# Tuning an antibody Fv against single-stranded DNA-binding protein

The target is single-stranded DNA-binding protein from Synechococcales, possibly one domain of it.

Target sequence: MTASITLVGRAATPLAAVFYESGSVRVTFAVTINRRRFGGPSEPFFLELWGKPAQRAHDEVQLGALIGVVGDLRMQDGKPWILVDRLEVLCAPCSDAAEVA

Starting Fv, numbered sequentially along each chain: VH: EVQLQESGPSLVKPSQTLSLTCSVTGDSVSSHAYSWIRKFPGNKLEYMGYISKKGITIYHPSLKSRISITRDTSKNQHYLQLSSVTTEDTATYYCANDGDGYWGEGTLVTVSA VL: DIVLTQSPATLSVTPGDSVSLSCRASQSVNDYLHWYQQKSHESPRLLIKYATTLESGIPSRFSGSGSGTDFTLSINSVETEDFGMYFCQQSKSSISTFGGGTKLEIK

Co-folded model of the target and the binder:
Amino acid sequence: MTASITLVGRAATPLAAVFYESGSVRVTFAVTINRRRFGGPSEPFFLELWGKPAQRAHDEVQLGALIGVVGDLRMQDGKPWILVDRLEVLCAPCSDAAEVA
Amino acid sequence: EVQLQESGPSLVKPSQTLSLTCSVTGDSVSSHAYSWIRKFPGNKLEYMGYISKKGITIYHPSLKSRISITRDTSKNQHYLQLSSVTTEDTATYYCANDGDGYWGEGTLVTVSA
Amino acid sequence: DIVLTQSPATLSVTPGDSVSLSCRASQSVNDYLHWYQQKSHESPRLLIKYATTLESGIPSRFSGSGSGTDFTLSINSVETEDFGMYFCQQSKSSISTFGGGTKLEIK
């Protein structure tokens, strides 16, 4: 059983890319949902992208960027993974001044 | 507005290397991924490969041993090299801005003895 | 490779008719399916991106629908400038593939 998920969060790790002899591309990284209203950072969600969307994400997503993600949520090895259907960069990384309270 | 223009020889002999240039205006070659696509006689299109914004290349597996896509950011150009050509490489060659839908006019390259 | 099959190969219509062009993928491409028009001696022109999104500057008589494996380009009230070739392209895989095209011609 899989669940469809939509989330907004920040890239929490650099994007790791694997380039295969077939021309396929696999990209993985983690995203954290920036603070719930009165809570701290949530546990990361692990993202997996394939193909052209993976290559575009590798080009476009910087560490700390705000992204929107749509995909299928799966538990793998006890960890939440999202097989990403769609990823959008919503905002480039902001300076720490914008994040300081 | 982004404009793309292919240039290079229209006739190449078998076993030689086909070399084409894509000149870009209205955009930086490092601001987008760029691709090379060819149209064979009979209107079949083949995506040959591309170069990413970060300069990473990905090639069609059937061409991998013979193809090179490079760029020169100071000249705002992309380049296609296809080695060891045969008559089966006769096609119209296009460069394209990958994902944004801008294509060059295309250049016909004939491979003939 | 993801094979895109376009049908019909040729579609003959009178200006003012409404038409639908089909593109079927051999496996799901989600919404990573794009439509192009190419007239003789011109560059391909992007019409629809991501199955349904009309590209800026394209007339509203063009529309796209579908997801997964079955996609349709619709033209409401064909105009004389619309005659030419139409291609679909998938961009789910790192190496894109194209359909064989549909020629839209005057009856």
């Amino acid at each position: 059983m899989t669940a469809s998920i939509t989330l907004v969060g920040r890239a929490a790790t650099p994007l790791a890319a694997v380039f295969y002899e077939s021309g396929s591309v696999r990209v993985t990284f983690a995203v954290t949902i920036n603070r719930r209203r009165f809570g701290g950072p949530s546990e990361p969600f692990f993202l997996e992208l394939w193909g052209k969307p993976a290559q575009r994400a590798h080009d476009e997503v910087q560490l700390g960027a705000l992204i929107g993600v749509v995909g299928d949520l799966r538990m793998q090895d006890g960890k939440p993974w999202i097989l990403v259907d769609r990823l959008e960069v919503l905002c480039a990384p902001c300076s720490d001044a914008a994040e300081v309270a | 507005e982004v404009q793309l223009q292919e240039s290079g020889p229209s006739l190449v002999k078998p076993s030689q290397t086909l070399s084409l240039t894509c000149s870009v205006t209205g955009d930086s070659v490092s601001s987008h991924a760029y691709s090379w696509i060819r149209k064979f006689p009979g209107n079949k299109l083949e995506y040959m490969g591309y170069i990413s914004k970060k300069g990473i290349t990905i090639y069609h597996p059937s061409l991998k041993s013979r193809i090179s896509i490079t760029r020169d950011t100071s000249k705002n150009q992309h380049y296609l090299q296809l080695s060891s050509v045969t008559t089966e490489d006769t096609a119209t060659y296009y460069c394209a801005n990958d994902g944004d839908g801008y294509w060059g006019e295309g250049t016909l390259v004939t491979v003939s003895a | 490779d993801i094979v895109l099959t376009q049908s019909p190969a040729t579609l003959s219509v009178t200006p003012g008719d409404s038409v639908s062009l089909s593109c079927r993928a051999s496996q799901s491409v989600n919404d990573y399916l794009h439509w192009y028009q190419q007239k003789s001696h011109e560059s391909p022109r992007l019409l629809i991106k991501y199955a349904t999104t009309l590209e800026s500057g394209i007339p509203s008589r063009f529309s796209g629908s579908g997801s997964g494996t079955d996609f349709t380009l619709s033209i409401n009230s064909v105009e004389t400038e619309d005659f030419g070739m139409y291609f679909c392209q998938q961009s789910k895989s790192s190496i894109s593939t194209f359909g064989g095209g549909t020629k839209l011609e005057i009856k």

Every complex described here is a computed model, and every binding outcome is a prediction rather than a measurement.

## The VH loop facing target Phe19 and Asp59

With the starting Fv as the template, what does swapping VH isoleucine 56 to valine do?

Result: Predicted binding is about the same, and the template stays. Both side chains rest against target Phe19, so the extra carbon of isoleucine seems to add little to this hydrophobic contact.

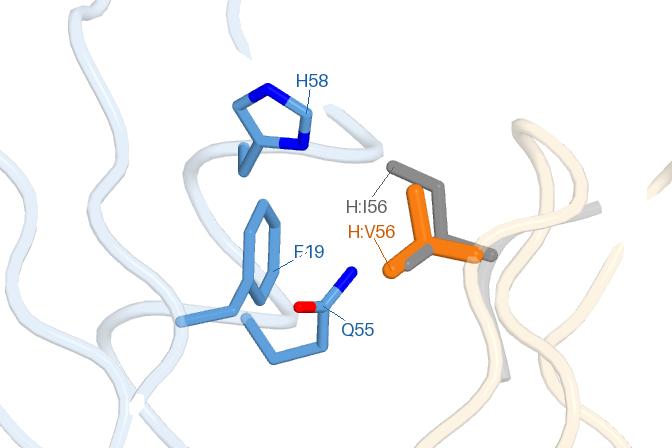
VH isoleucine 56 to valine, with the old side chain in gray, the new one in orange, and target Phe19, Gln55 and His58 in blue. Here and below, any dashes link polar atoms that lie close in one sampled model; only those that persist from model to model count as bonds in the text.

What happens on changing VH serine 52 to glutamine?

Result: Computed binding goes down, so serine stays. Serine only grazes target Gln55 and Asp59, whereas glutamine presses against both and hydrogen-bonds to the Gln55 backbone. However, VH Lys54 stops leaning on target His58, and VH Lys64 loses its hydrogen bond to the backbone of target Glu21. The longer side chain may gain its contacts at the expense of others.

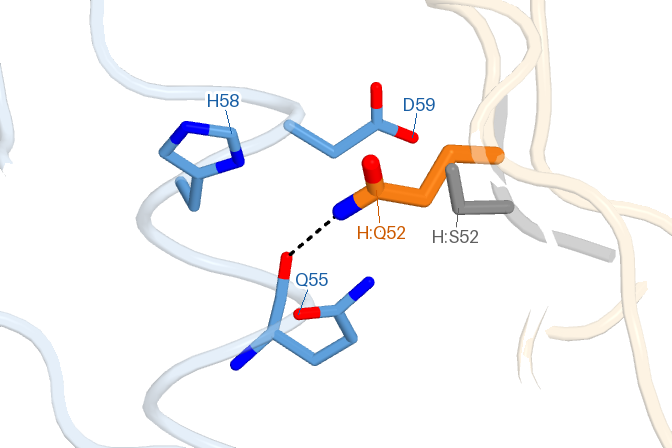
VH serine 52 to glutamine, beside target Gln55, His58 and Asp59.

## The loops around target Lys52 and Arg56

How does a mutant combining VH serine 52 to glycine with VL serine 94 to glycine fare?

Result: The predicted effect is negative, and neither swap is kept. VL Ser94 lies against target Gly51 and hydrogen-bonds with target Gly23 and Lys52; glycine trades all this for a backbone hydrogen bond to target Gln55. VH Gly52 hardly reaches target Asp59, and VH Lys54 loses its backbone hydrogen bond to that residue. Glycine may loosen both loops, though the swaps cannot be judged separately.

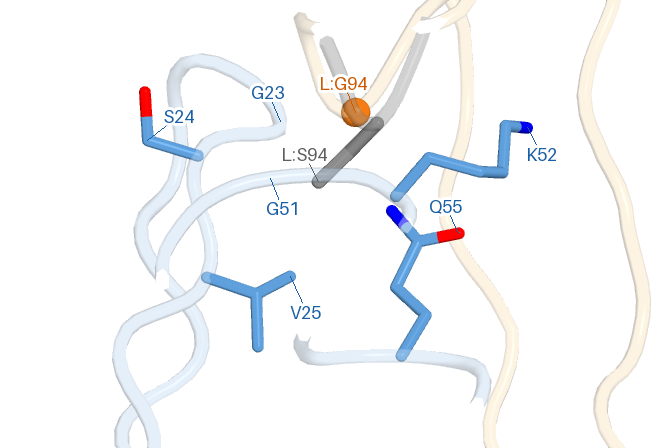
VL serine 94 to glycine, near target Gly23, Gly51, Lys52 and Gln55.

What follows from swapping VL lysine 92 to leucine?

Result: This is predicted to impair binding, so lysine remains. The backbone hydrogen bond with target Lys52 survives, and leucine adds a nonpolar contact with target Pro53. The contacts do not explain the decline.

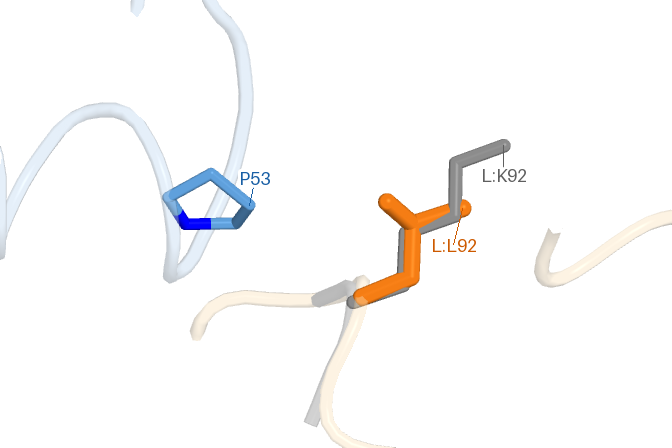
VL lysine 92 to leucine, next to target Pro53.

Does changing VL serine 94 to threonine matter?

Result: The predicted effect is roughly neutral, and the template is unchanged. Threonine keeps the hydrogen bond to the backbone of target Gly23 but gives up the contacts with target Gly51 and Lys52. The hydroxyl that it shares with serine, and that glycine lacks, may be the useful feature here.

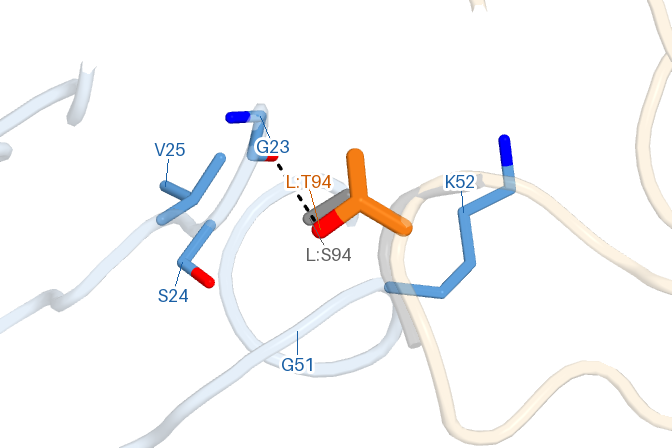
VL serine 94 to threonine, near target Gly23, Gly51 and Lys52.

What about VH aspartate 98 to glutamate?

Result: Computed binding holds about level, and aspartate stays. Either acid forms a salt bridge with target Lys52, and in the mutant VL Ser91 also settles against that lysine. The charge pairing appears to tolerate a longer side chain.

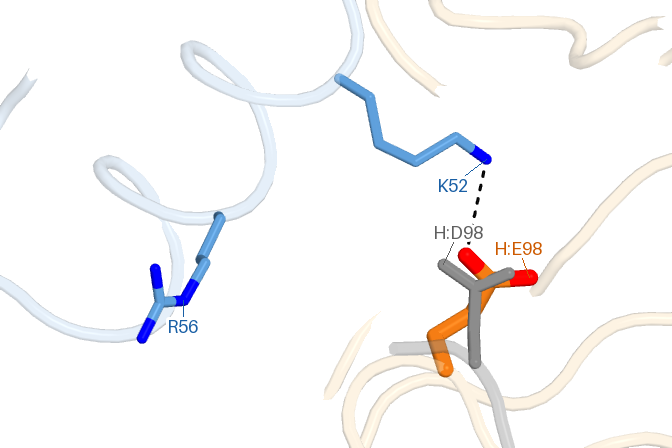
VH aspartate 98 to glutamate, with target Lys52 and Arg56.

What comes of pairing VH glycine 99 to aspartate with VL serine 91 to aspartate?

Result: The pair is predicted to improve binding, and this mutant becomes the template. Before, VH Gly99 only brushes target Arg56, and VL Ser91 only brushes target Lys52 and Pro53. Now each aspartate forms a salt bridge with Arg56. VH Tyr50 also gains contact with target Lys52, while VH Lys54 loses its backbone hydrogen bond to target Asp59.

Arginine's broad, positively charged tip can engage several partners, so approaching it with acids from both chains plausibly explains the gain. Neither swap can be credited alone.

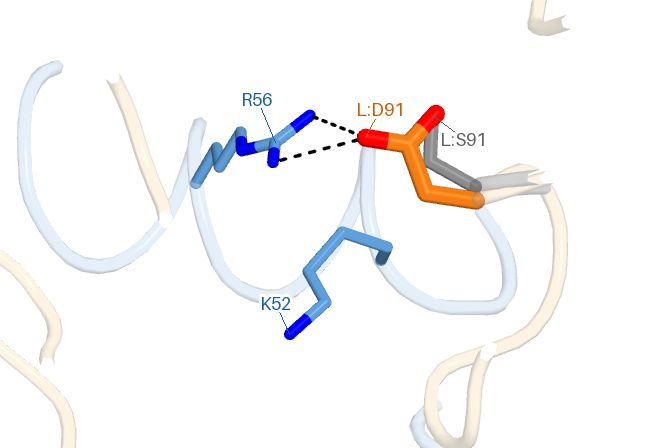
VL serine 91 to aspartate, with target Lys52 and Arg56.

How does this template respond to VH serine 52 to aspartate together with VH aspartate 99 to tryptophan?

Result: Computed binding goes down sharply, and both swaps are dropped. Tryptophan spreads over target Lys52, Gln55 and Arg56 and hydrogen-bonds to target Asp59, but forfeits the salt bridge to Arg56. VH residue 52, which as serine touches target Gln55, now puts a negative charge against target Asp59. VH Lys53 also loses its salt bridge to target Glu60. Repulsion and lost charge pairs probably outweigh the added surface contact.

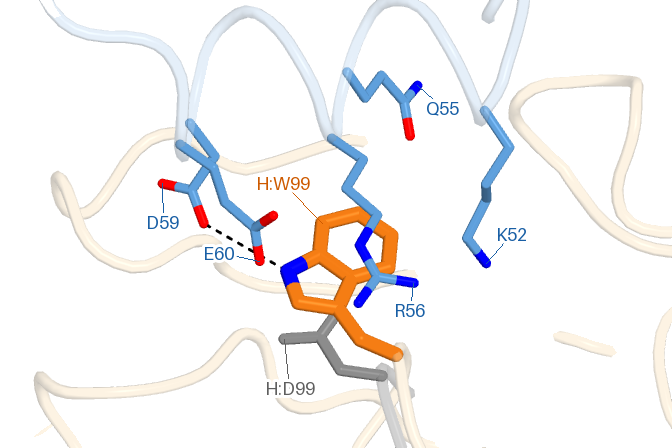
VH aspartate 99 to tryptophan, among target Lys52, Gln55, Arg56, Asp59 and Glu60.

## The VL edge at target Asp85 and Arg86

What is the effect of VL aspartate 31 to glutamine?

Result: Little changes in predicted binding, so aspartate stays. The salt bridge to target Arg86 becomes an uncharged contact, and VL Tyr50 no longer rests on that arginine. This salt bridge seems to contribute little, as often happens when charges are exposed to water.

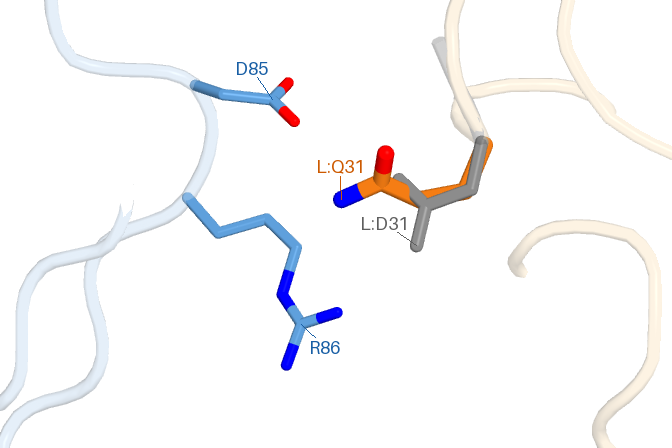
VL aspartate 31 to glutamine, facing target Asp85 and Arg86.

And next door, what does VL asparagine 30 to isoleucine do?

Result: The predicted effect is positive, and isoleucine joins the template. Asparagine hydrogen-bonds to target Asp85 in the starting Fv but scarcely reaches it by this stage. Isoleucine fits against that residue. Since it cannot pair with the charge, the benefit probably comes from a closer fit of shapes.

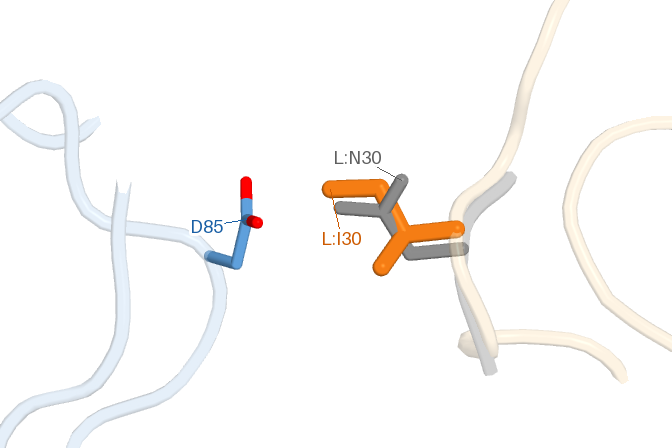
VL asparagine 30 to isoleucine, beside target Asp85.

## The target helix and its flanks

What happens with VH tyrosine 50 to leucine?

Result: Computed binding goes up, and leucine is carried forward. Tyrosine touches target Lys52 and Gln55, while leucine touches only Gln55. Around it, VH Ser52 gains a hydrogen bond to target Asp59, VH Lys54 recovers its backbone hydrogen bond to the same residue, and VH Ile58 meets target Gln55. The smaller side chain may let the whole loop settle against the helix, which is a reason to look beyond the swapped residue itself.

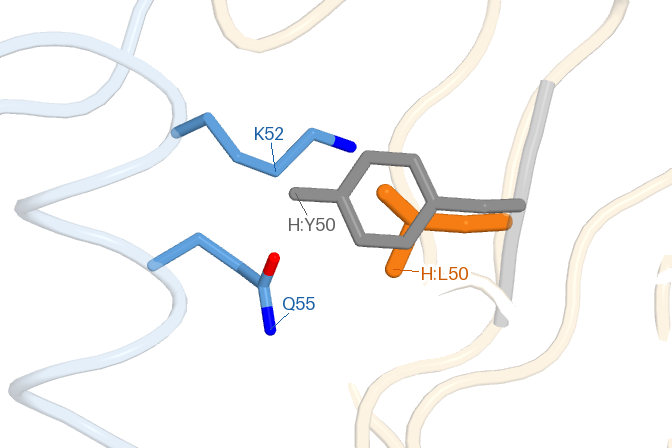
VH tyrosine 50 to leucine, near target Lys52 and Gln55.

Where does VH serine 52 to aspartate lead when joined by VL lysine 92 to histidine?

Result: The predicted effect is strongly negative, and the template stands. Histidine preserves the backbone hydrogen bond with target Lys52. VH Asp52 replaces serine's hydrogen bond to target Asp59 with a close approach of like charges, and VH Lys54 no longer lies against Asp59. Both mutants containing VH Asp52 fare badly, which points to repulsion, although neither tests that swap alone.

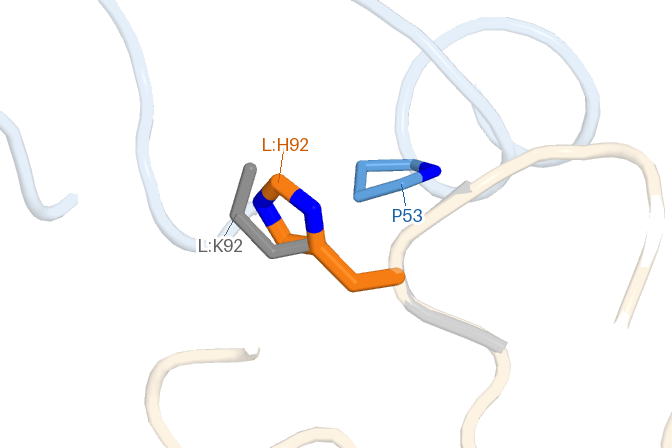
VL lysine 92 to histidine, next to target Pro53.

Does VL aspartate 31 to glutamate make a difference?

Result: Binding is predicted to stay much the same, and the swap is not adopted. Glutamate retains the salt bridge with target Arg86, and VL Tyr32 gains contact with target Asp85. With aspartate, glutamate and glutamine performing alike, this position looks permissive.

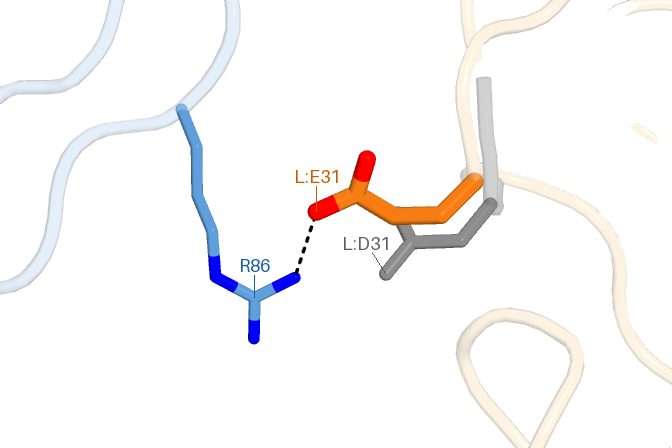
VL aspartate 31 to glutamate, facing target Arg86.

What do VH tyrosine 59 to leucine and VL serine 93 to proline do together?

Result: They are predicted to impair binding, and neither is kept. Before and after, VH residue 59 only skims target Gly23, and VL residue 93 only skims target Gly51 and Lys52. The changes lie elsewhere. VL Tyr32 gains contact with target Lys52, and VL Ser94 gains a hydrogen bond to the backbone of target Gly51. Meanwhile VH Tyr47 loses its hydrogen bond to target Lys52, and VH Asp98 loses the salt bridge and backbone hydrogen bond it makes with target Arg56 in the template. Either swap may act indirectly by reshaping a loop.

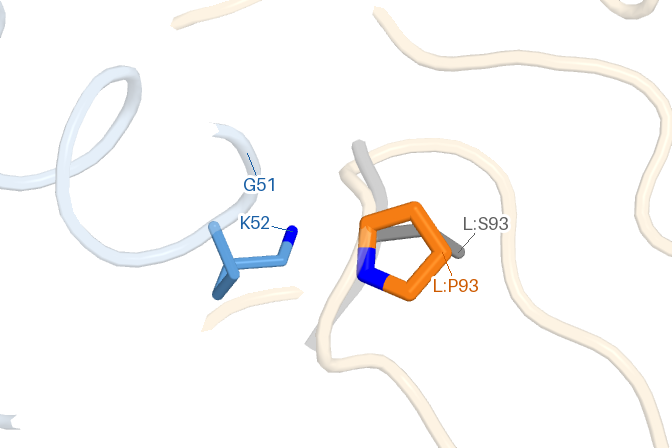
VL serine 93 to proline, near target Gly51 and Lys52.

## The VH loop tip at target His58, Asp59 and Glu60

How does VH lysine 53 to arginine compare with the template?

Result: Computed binding hardly moves, so lysine stays. Arginine still lies against target Asp59 and keeps the backbone hydrogen bond to it, but lacks the salt bridge to target Glu60. VH Lys54 also loses some contact with Asp59. On the other hand, VH Asp99 is no longer close to the like-charged Glu60, so the losses and the relief may cancel.

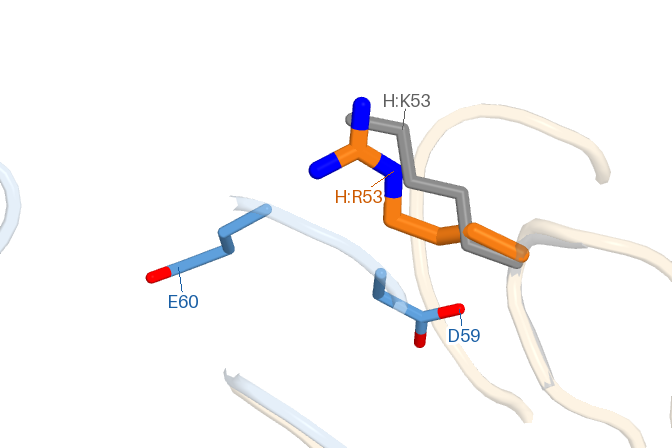
VH lysine 53 to arginine, with target Asp59 and Glu60.

What does VH isoleucine 56 to leucine bring?

Result: The predicted effect is about neutral, and isoleucine remains. Leucine likewise covers target Phe19, though VH Ser52 loses its hydrogen bond to target Asp59. Taken with the valine mutant, this suggests that the aromatic ring accepts several aliphatic shapes.

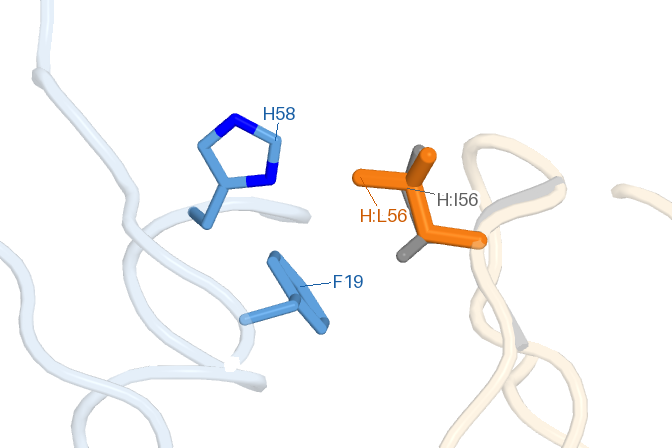
VH isoleucine 56 to leucine, beside target Phe19 and His58.

What if the swap is VH lysine 54 to tyrosine?

Result: It is predicted to impair binding severely and is discarded. Lysine lies along target His58 and Asp59, hydrogen-bonding to the His58 backbone and, through its own backbone, to Asp59. The mutant cannot be placed reliably on the target, so its contacts are unknown. A rigid, neutral ring may be a poor substitute for a flexible, positive side chain near the end of a helix.

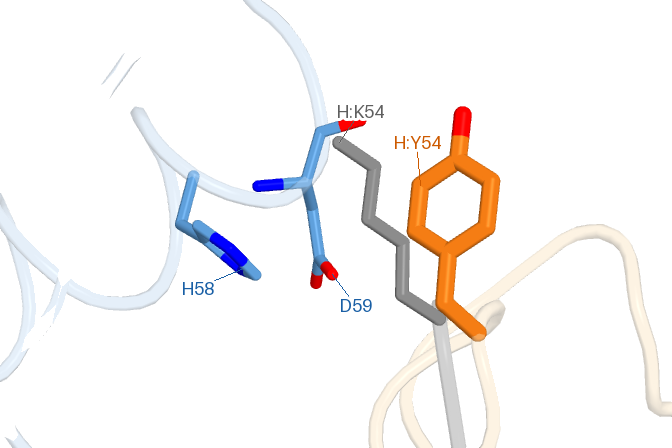
VH lysine 54 to tyrosine, with the mutant laid onto the template's pose beside target His58 and Asp59.

And what about VH lysine 54 to arginine?

Result: Predicted binding is essentially unchanged, and the template keeps lysine. Arginine reproduces the contacts and hydrogen bonds with target His58 and Asp59, supporting the idea that this site suits a long, positively charged hydrogen-bond donor.

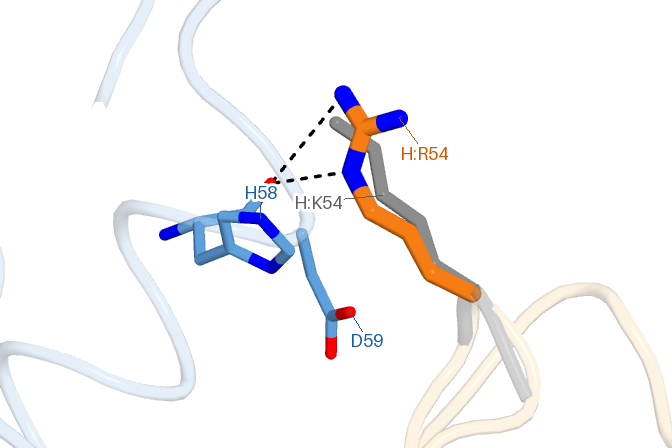
VH lysine 54 to arginine, beside target His58 and Asp59.

## The interface as a whole

The best design overall carries VH tyrosine 50 to leucine, VH glycine 99 to aspartate, VL asparagine 30 to isoleucine and VL serine 91 to aspartate. Its predicted binding is far better than that of the starting Fv, and its interface is modelled with confidence.

Final Fv: VH: EVQLQESGPSLVKPSQTLSLTCSVTGDSVSSHAYSWIRKFPGNKLEYMGLISKKGITIYHPSLKSRISITRDTSKNQHYLQLSSVTTEDTATYYCANDDDGYWGEGTLVTVSA VL: DIVLTQSPATLSVTPGDSVSLSCRASQSVIDYLHWYQQKSHESPRLLIKYATTLESGIPSRFSGSGSGTDFTLSINSVETEDFGMYFCQQDKSSISTFGGGTKLEIK

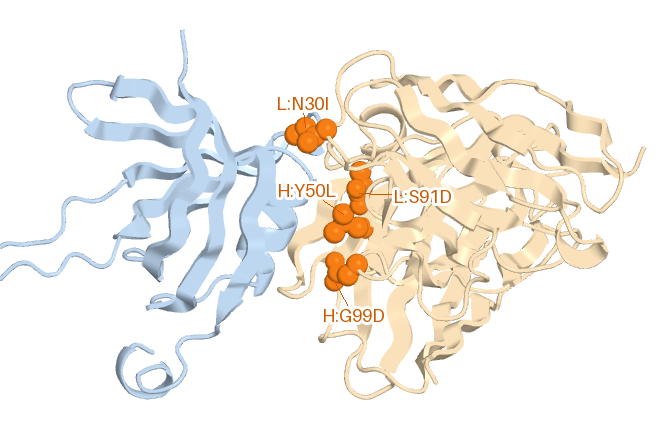
The whole final complex, with the target in pale blue, the binder in pale orange and the side chains that differ from the start as orange spheres.

The predictions favor a binder that matches the charges along the target helix. Target Lys52 and Arg56 call for acids, supplied at VH 98, VH 99 and VL 91, with the last two supported only as a pair. Target His58, Asp59 and Glu60 suit lysine or arginine at VH 53 and VH 54. Between these groups, leucine at VH 50 and a small, neutral serine at VH 52 fit around target Gln55 and Asp59.

On the flanks, the models favor an aliphatic side chain at VH 56, alongside VH Ile58, over target Phe19. They also favor isoleucine at VL 30 against target Asp85, a small hydroxyl side chain at VL 94 toward target Gly23, and lysine over leucine at VL 92. VL 31 accepts either acid or glutamine.

The predictions argue against tyrosine at VH 54 and glutamine at VH 52. Less directly, since the evidence comes from paired swaps, they discourage an acid at VH 52 beside target Asp59, tryptophan at VH 99, glycines at VH 52 and VL 94, and leucine at VH 59 combined with proline at VL 93.